Interviewer: The target is an Lrp/AsnC family transcriptional regulator from Gammaproteobacteria, and the site spans a strand, a neighboring helix and nearby loops.

Target sequence: MDKVNIRIVRELSKNARIPFSQLAKKVHLSPPAVAERVRKLEEQGVITAYKPIINLEKLGVPIRALVECEVHKAMERKLKAKLIDMDEVIKIYNVTGITTFIVEVGVATLTELNDFIESIIDYCDTNTKLIMTIPIDDAIPQRLEKMLSKLKCE

Starting minibinder, 67 residues: MRLDYSDGSILSAEPAGGRIYFRAALERIDFVASVDDDASPALIRRARDMVVEYHVRMRARARRRAQ

How are the mutants compared?

Designer: Each is compared with its parent, the best design so far. All structures and binding effects are computed, not measured.

Interviewer: What does V32E do, on the binder's fourth strand?

Designer: It gives a predicted gain and becomes the parent. Glutamate keeps valine's backbone hydrogen bonds to target Thr128 and Leu130 and adds a salt bridge to Lys129. That charge pair probably outweighs a lost hydrogen bond between binder Arg28 and target Thr126.

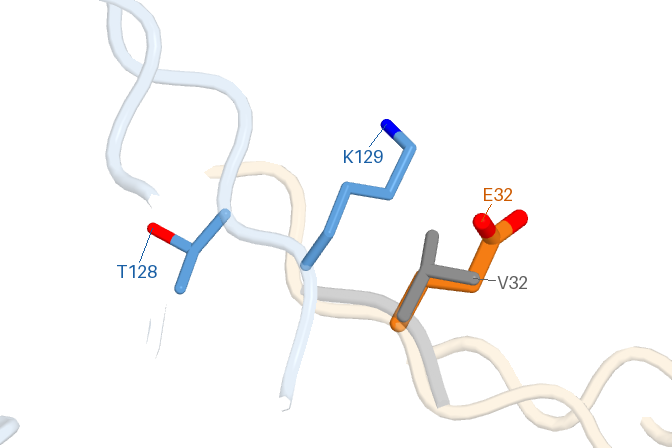
V32E beside target Thr128 and Lys129, with the old side chain gray, the new one orange and target residues blue. These views use one predicted model apiece and draw its polar contacts as dashes; the text goes by what most predictions agree on, which may be fewer bonds.

Interviewer: And Y54Q, in the binder's helix?

Designer: The modelled interaction gets weaker. Tyrosine lies against target Leu113 and Asn114 and hydrogen-bonds to the latter, while glutamine only bonds to the Leu110 backbone. The ring's packing seems hard to replace.

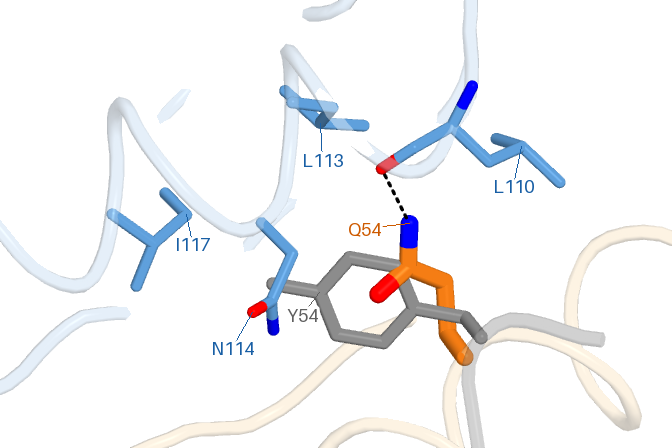
Y54Q with target Leu110, Leu113, Asn114 and Ile117.

Interviewer: What about reversing a helix charge with R46E?

Designer: Predicted binding is about the same, so the parent stays. Both side chains rest against target Met132, which suggests that charge matters little here.

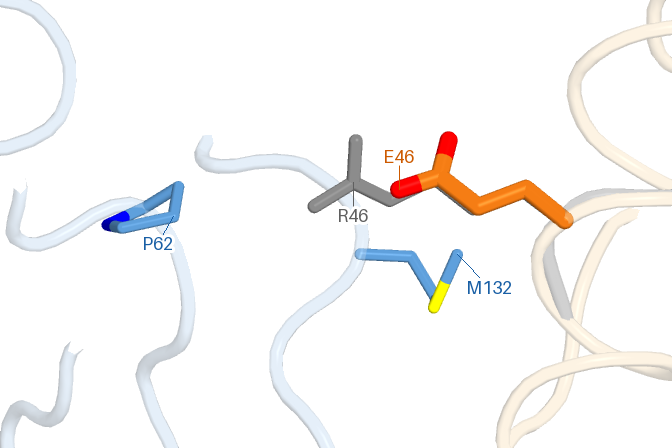
R46E near target Pro62 and Met132.

Interviewer: Next door, how does A47R fare?

Designer: It is a large predicted loss. Alanine sits against target Met132, and with arginine the binder cannot be placed reliably. A long, charged side chain probably has no room there.

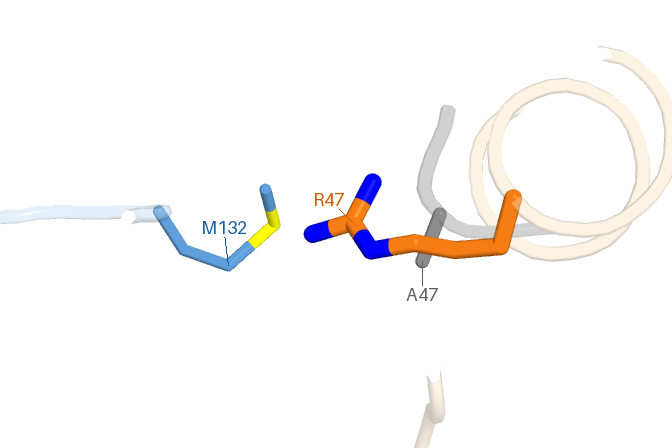
A47R beside target Met132.

Interviewer: What happens with F31Y and E32K together on the strand?

Designer: This mutant is a far poorer predicted binder, with no dependable bound structure. In the parent, Phe31 touches target Leu113, Thr128 and Leu130, and Glu32 pairs with Lys129. A buried hydroxyl or repulsion between lysines could be responsible, but their effects cannot be separated.

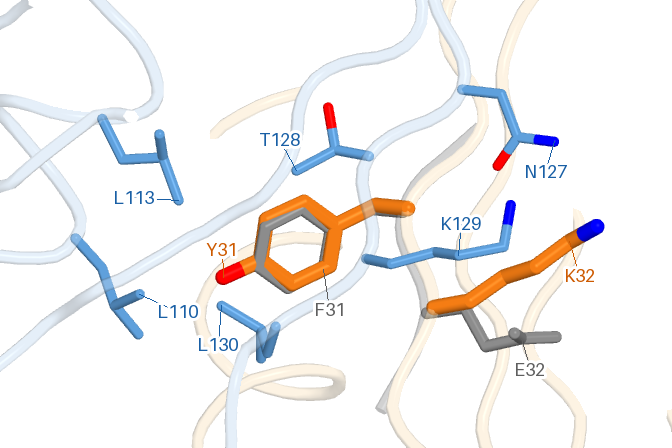
F31Y and E32K with target residues including Leu113, Thr128, Lys129 and Leu130.

Interviewer: And E32I with E53R in the helix?

Designer: The pair is predicted to destabilize the complex. Isoleucine keeps the backbone bonds but gives up the salt bridge to target Lys129, while residue 53 meets target Leu110 either way. The lost bridge is a plausible cause, though neither mutation is isolated.

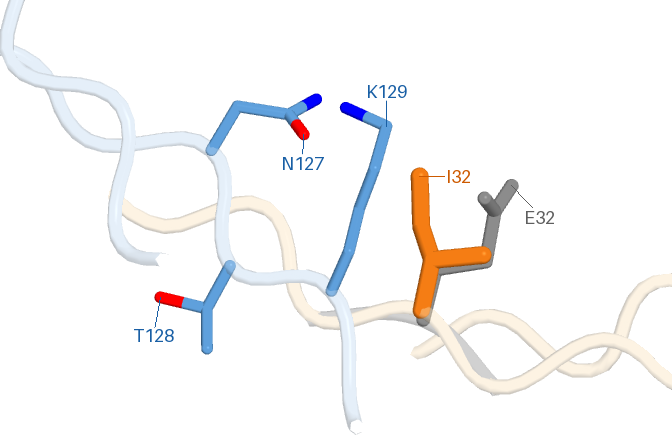
E32I with target Asn127, Thr128 and Lys129.

Interviewer: What does F31L do alone?

Designer: It makes a better predicted binder and is carried forward. Leucine retains contact with target Thr128 and Leu130 but no longer reaches Leu113. Meanwhile, binder Ala33 gains contact with target Met132, and binder Tyr54 with target Ile117. The smaller hydrophobic residue may let its neighbors settle closer.

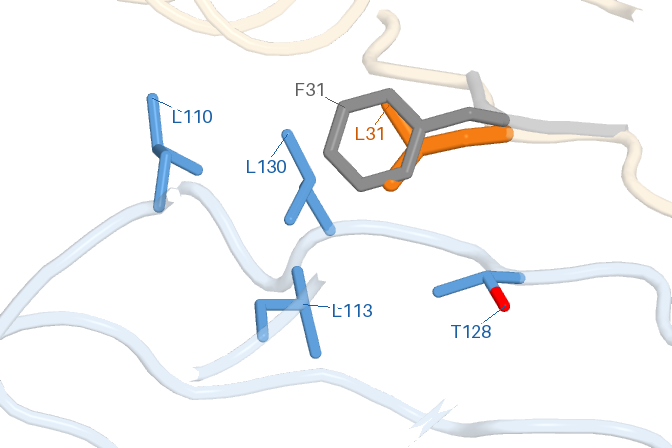
F31L among target Leu110, Leu113, Thr128 and Leu130.

Interviewer: How about D30R on the strand with R57L in the helix?

Designer: The modelled interaction gets stronger, and both mutations join the parent. Arg30 keeps aspartate's backbone bonds to target Thr126 and Thr128 and its contact with Asn127. Residue 57 trades a hydrogen bond to target Thr111 for contact with Leu110, while still touching Asn114. That hydrophobic pairing may help, but either mutation could account for the gain, which comes despite binder Arg28 losing its salt bridge to target Asp125.

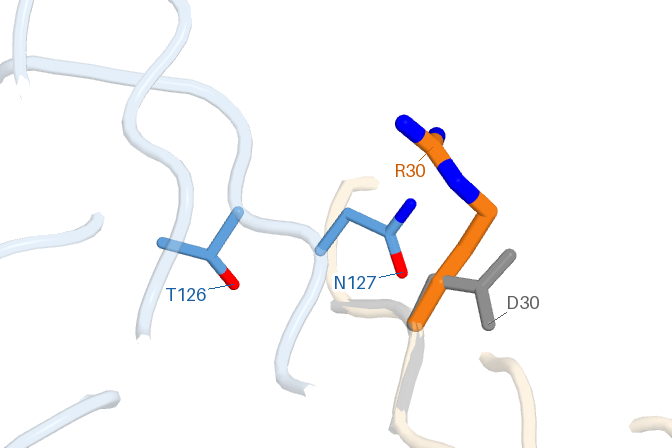
D30R beside target Thr126 and Asn127.

Interviewer: What comes of M50F, midway along the helix?

Designer: A predicted loss. Both side chains touch target Ile63, Leu110, Leu130 and Met132, so those contacts do not explain it. Binder Glu32 does lose touch with target Lys129, perhaps because a rigid ring fits less easily than flexible methionine and shifts the binder.

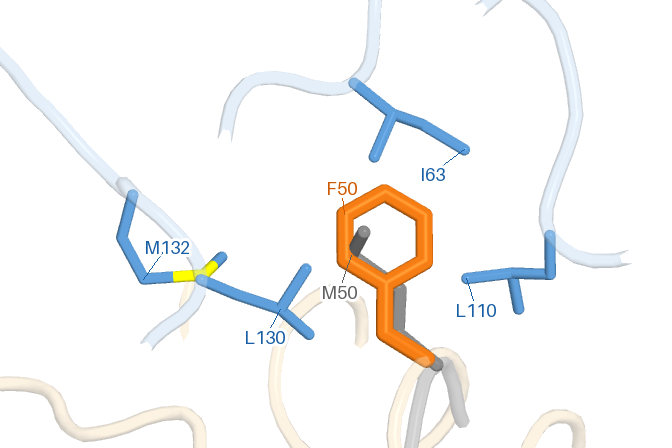
M50F among target Ile63, Leu110, Leu130 and Met132.

Interviewer: Back on the strand, what about E32H?

Designer: It is a poorer predicted binder. The contacts look alike: in this parent Glu32 rests against target Lys129 without a salt bridge, as does histidine, and the backbone bonds persist. A negative charge near that lysine may still help, which would fit valine, isoleucine and lysine here too.

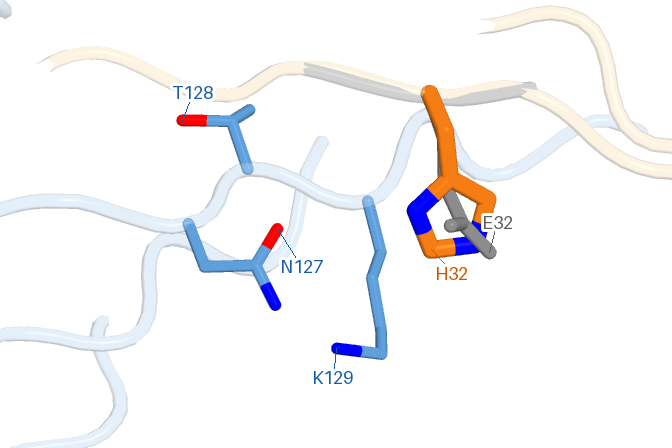
E32H with target Asn127, Thr128 and Lys129.

Interviewer: And Y54N in the helix?

Designer: The modelled interaction weakens. Asparagine only grazes target Leu110 and Leu113, losing tyrosine's packing and its hydrogen bond to Asn114. As with glutamine, a small amide apparently cannot cover this part of the target helix.

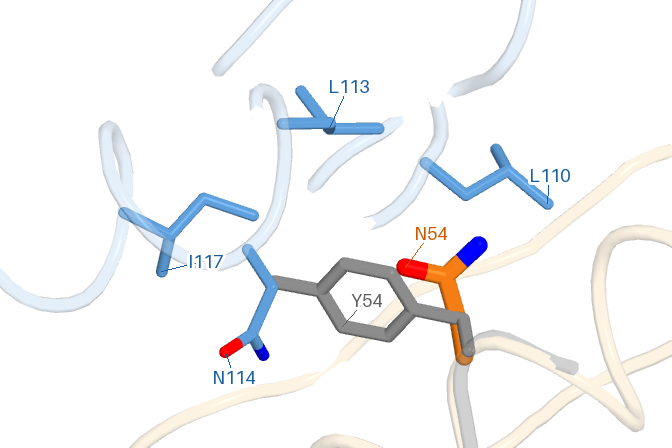
Y54N with target Leu110, Leu113, Asn114 and Ile117.

Interviewer: What if V35R on the strand accompanies R46M?

Designer: The predicted loss is large, and no reliable binding arrangement emerges. Both original residues lean on target Met132. Since position 46 tolerates glutamate, suspicion falls on the bulky, charged Arg35, but that remains an inference.

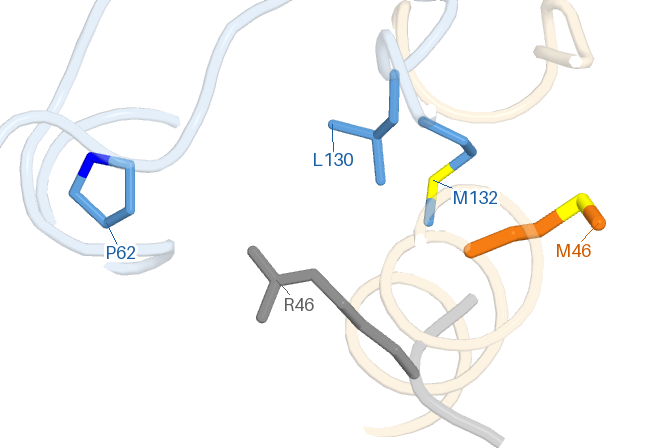
R46M laid onto the parent's pose, with target Pro62, Leu130 and Met132.

Interviewer: How does the helix mutation V56T compare?

Designer: It is predicted to be roughly neutral and is not kept. Neither residue makes lasting contact with the target, which probably explains why the added hydroxyl matters little.

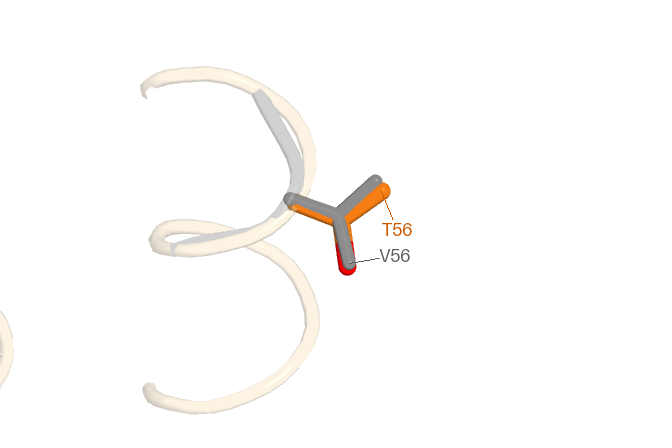
V56T, with no target residue close enough to draw.

Interviewer: And R65H, near the helix's end?

Designer: The modelled interaction is essentially unchanged, and Arg65 stays. Its salt bridge to target Glu118 becomes a glancing contact with histidine, so this peripheral charge pair appears dispensable.

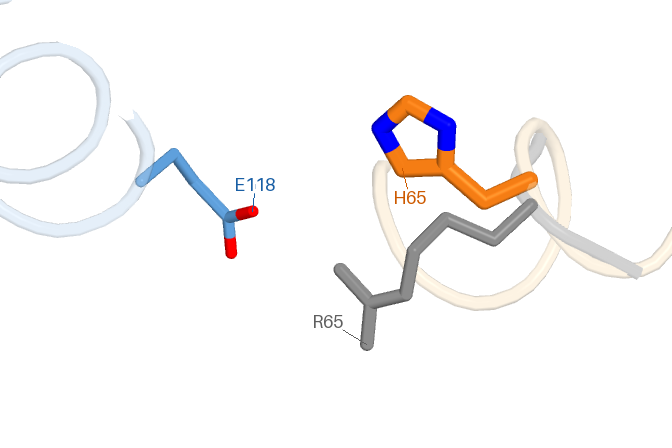
R65H beside target Glu118.

Interviewer: What about E53N?

Designer: Predicted binding holds level, leaving the parent in place. Glutamate lies against target Leu110, whereas asparagine hardly reaches it, and binder Arg61 loses its salt bridge to target Asp115. Neither contact seems decisive.

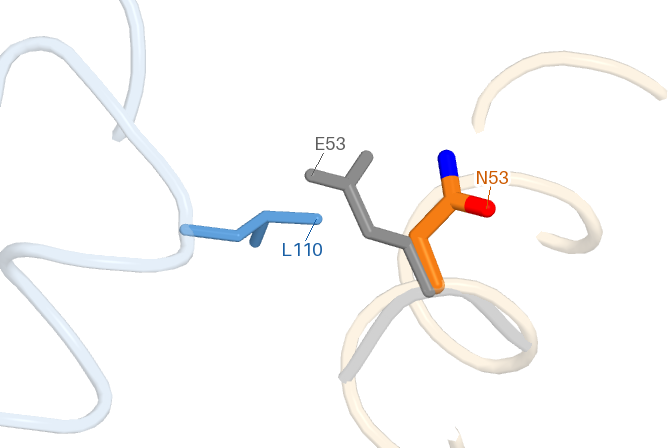
E53N beside target Leu110.

Interviewer: What does E32I do when paired with R61K in the helix?

Designer: Together they are predicted to destabilize the complex. Lys61 preserves arginine's salt bridge to target Asp115 and its contact with Glu118. Ile32 loses contact with target Lys129, and binder Ala33 leaves target Met132. This again points toward position 32, without isolating it.

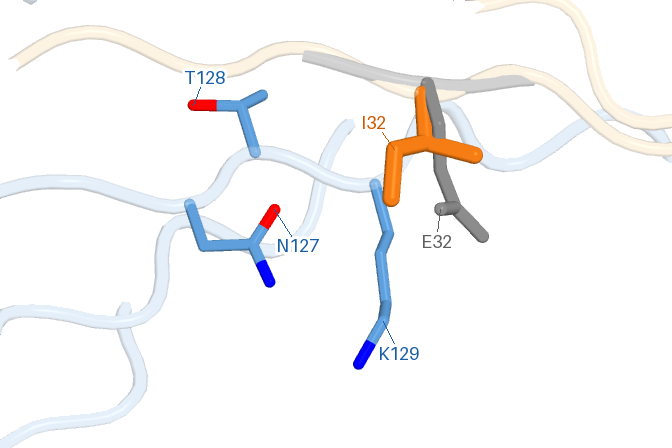
E32I near target Asn127, Thr128 and Lys129.

Interviewer: And A47H with V51A, a helical turn apart?

Designer: That mutant is a far poorer predicted binder. His47 still touches target Met132, but binder Ala33 and Arg46 no longer do, and salt bridges farther along the helix rearrange. Ala51 loses valine's faint contact with target Leu130. Crowding at position 47 would agree with A47R, although V51A may contribute.

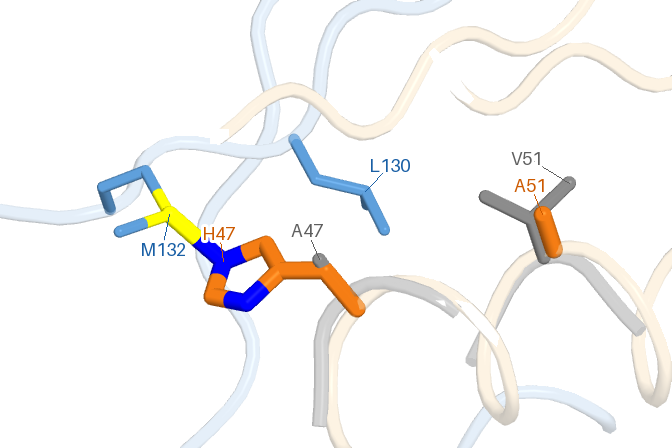
A47H and V51A with target Leu130 and Met132.

Interviewer: Which design ranks best overall?

Designer: The one carrying D30R, F31L, V32E and R57L. It is a far better predicted binder than the start, with a confidently modelled interface.

Its sequence: MRLDYSDGSILSAEPAGGRIYFRAALERIRLEASVDDDASPALIRRARDMVVEYHVLMRARARRRAQ

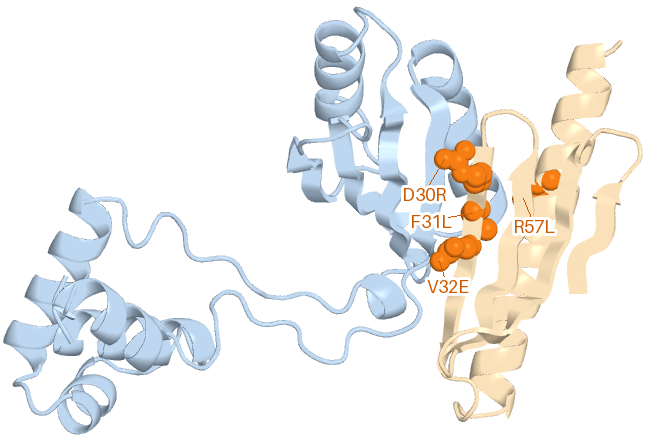
The final complex, with the target pale blue, the binder pale orange and side chains that differ from the start as orange spheres.

Interviewer: So what does this target want from a binder?

Designer: The predictions favor a strand that pairs, through the backbone of residues 30 and 32, with target Thr126, Thr128 and Leu130. On that strand they prefer leucine to phenylalanine at 31, and glutamate at 32 facing target Lys129.

On the binder's helix, they favor a small alanine at 47 against target Met132, flexible methionine at 50 in the hydrophobic patch, and tyrosine at 54 against target Leu113 and Asn114. Binder Leu57 and Arg30 are favored as a pair, while positions 46, 53, 56 and 65 each tolerate a substitution.

They argue against bulk at 47, phenylalanine at 50, small amides at 54 and giving up the negative charge at 32. Tyrosine at 31 and arginine at 35 also look risky, though that evidence comes only from double mutants.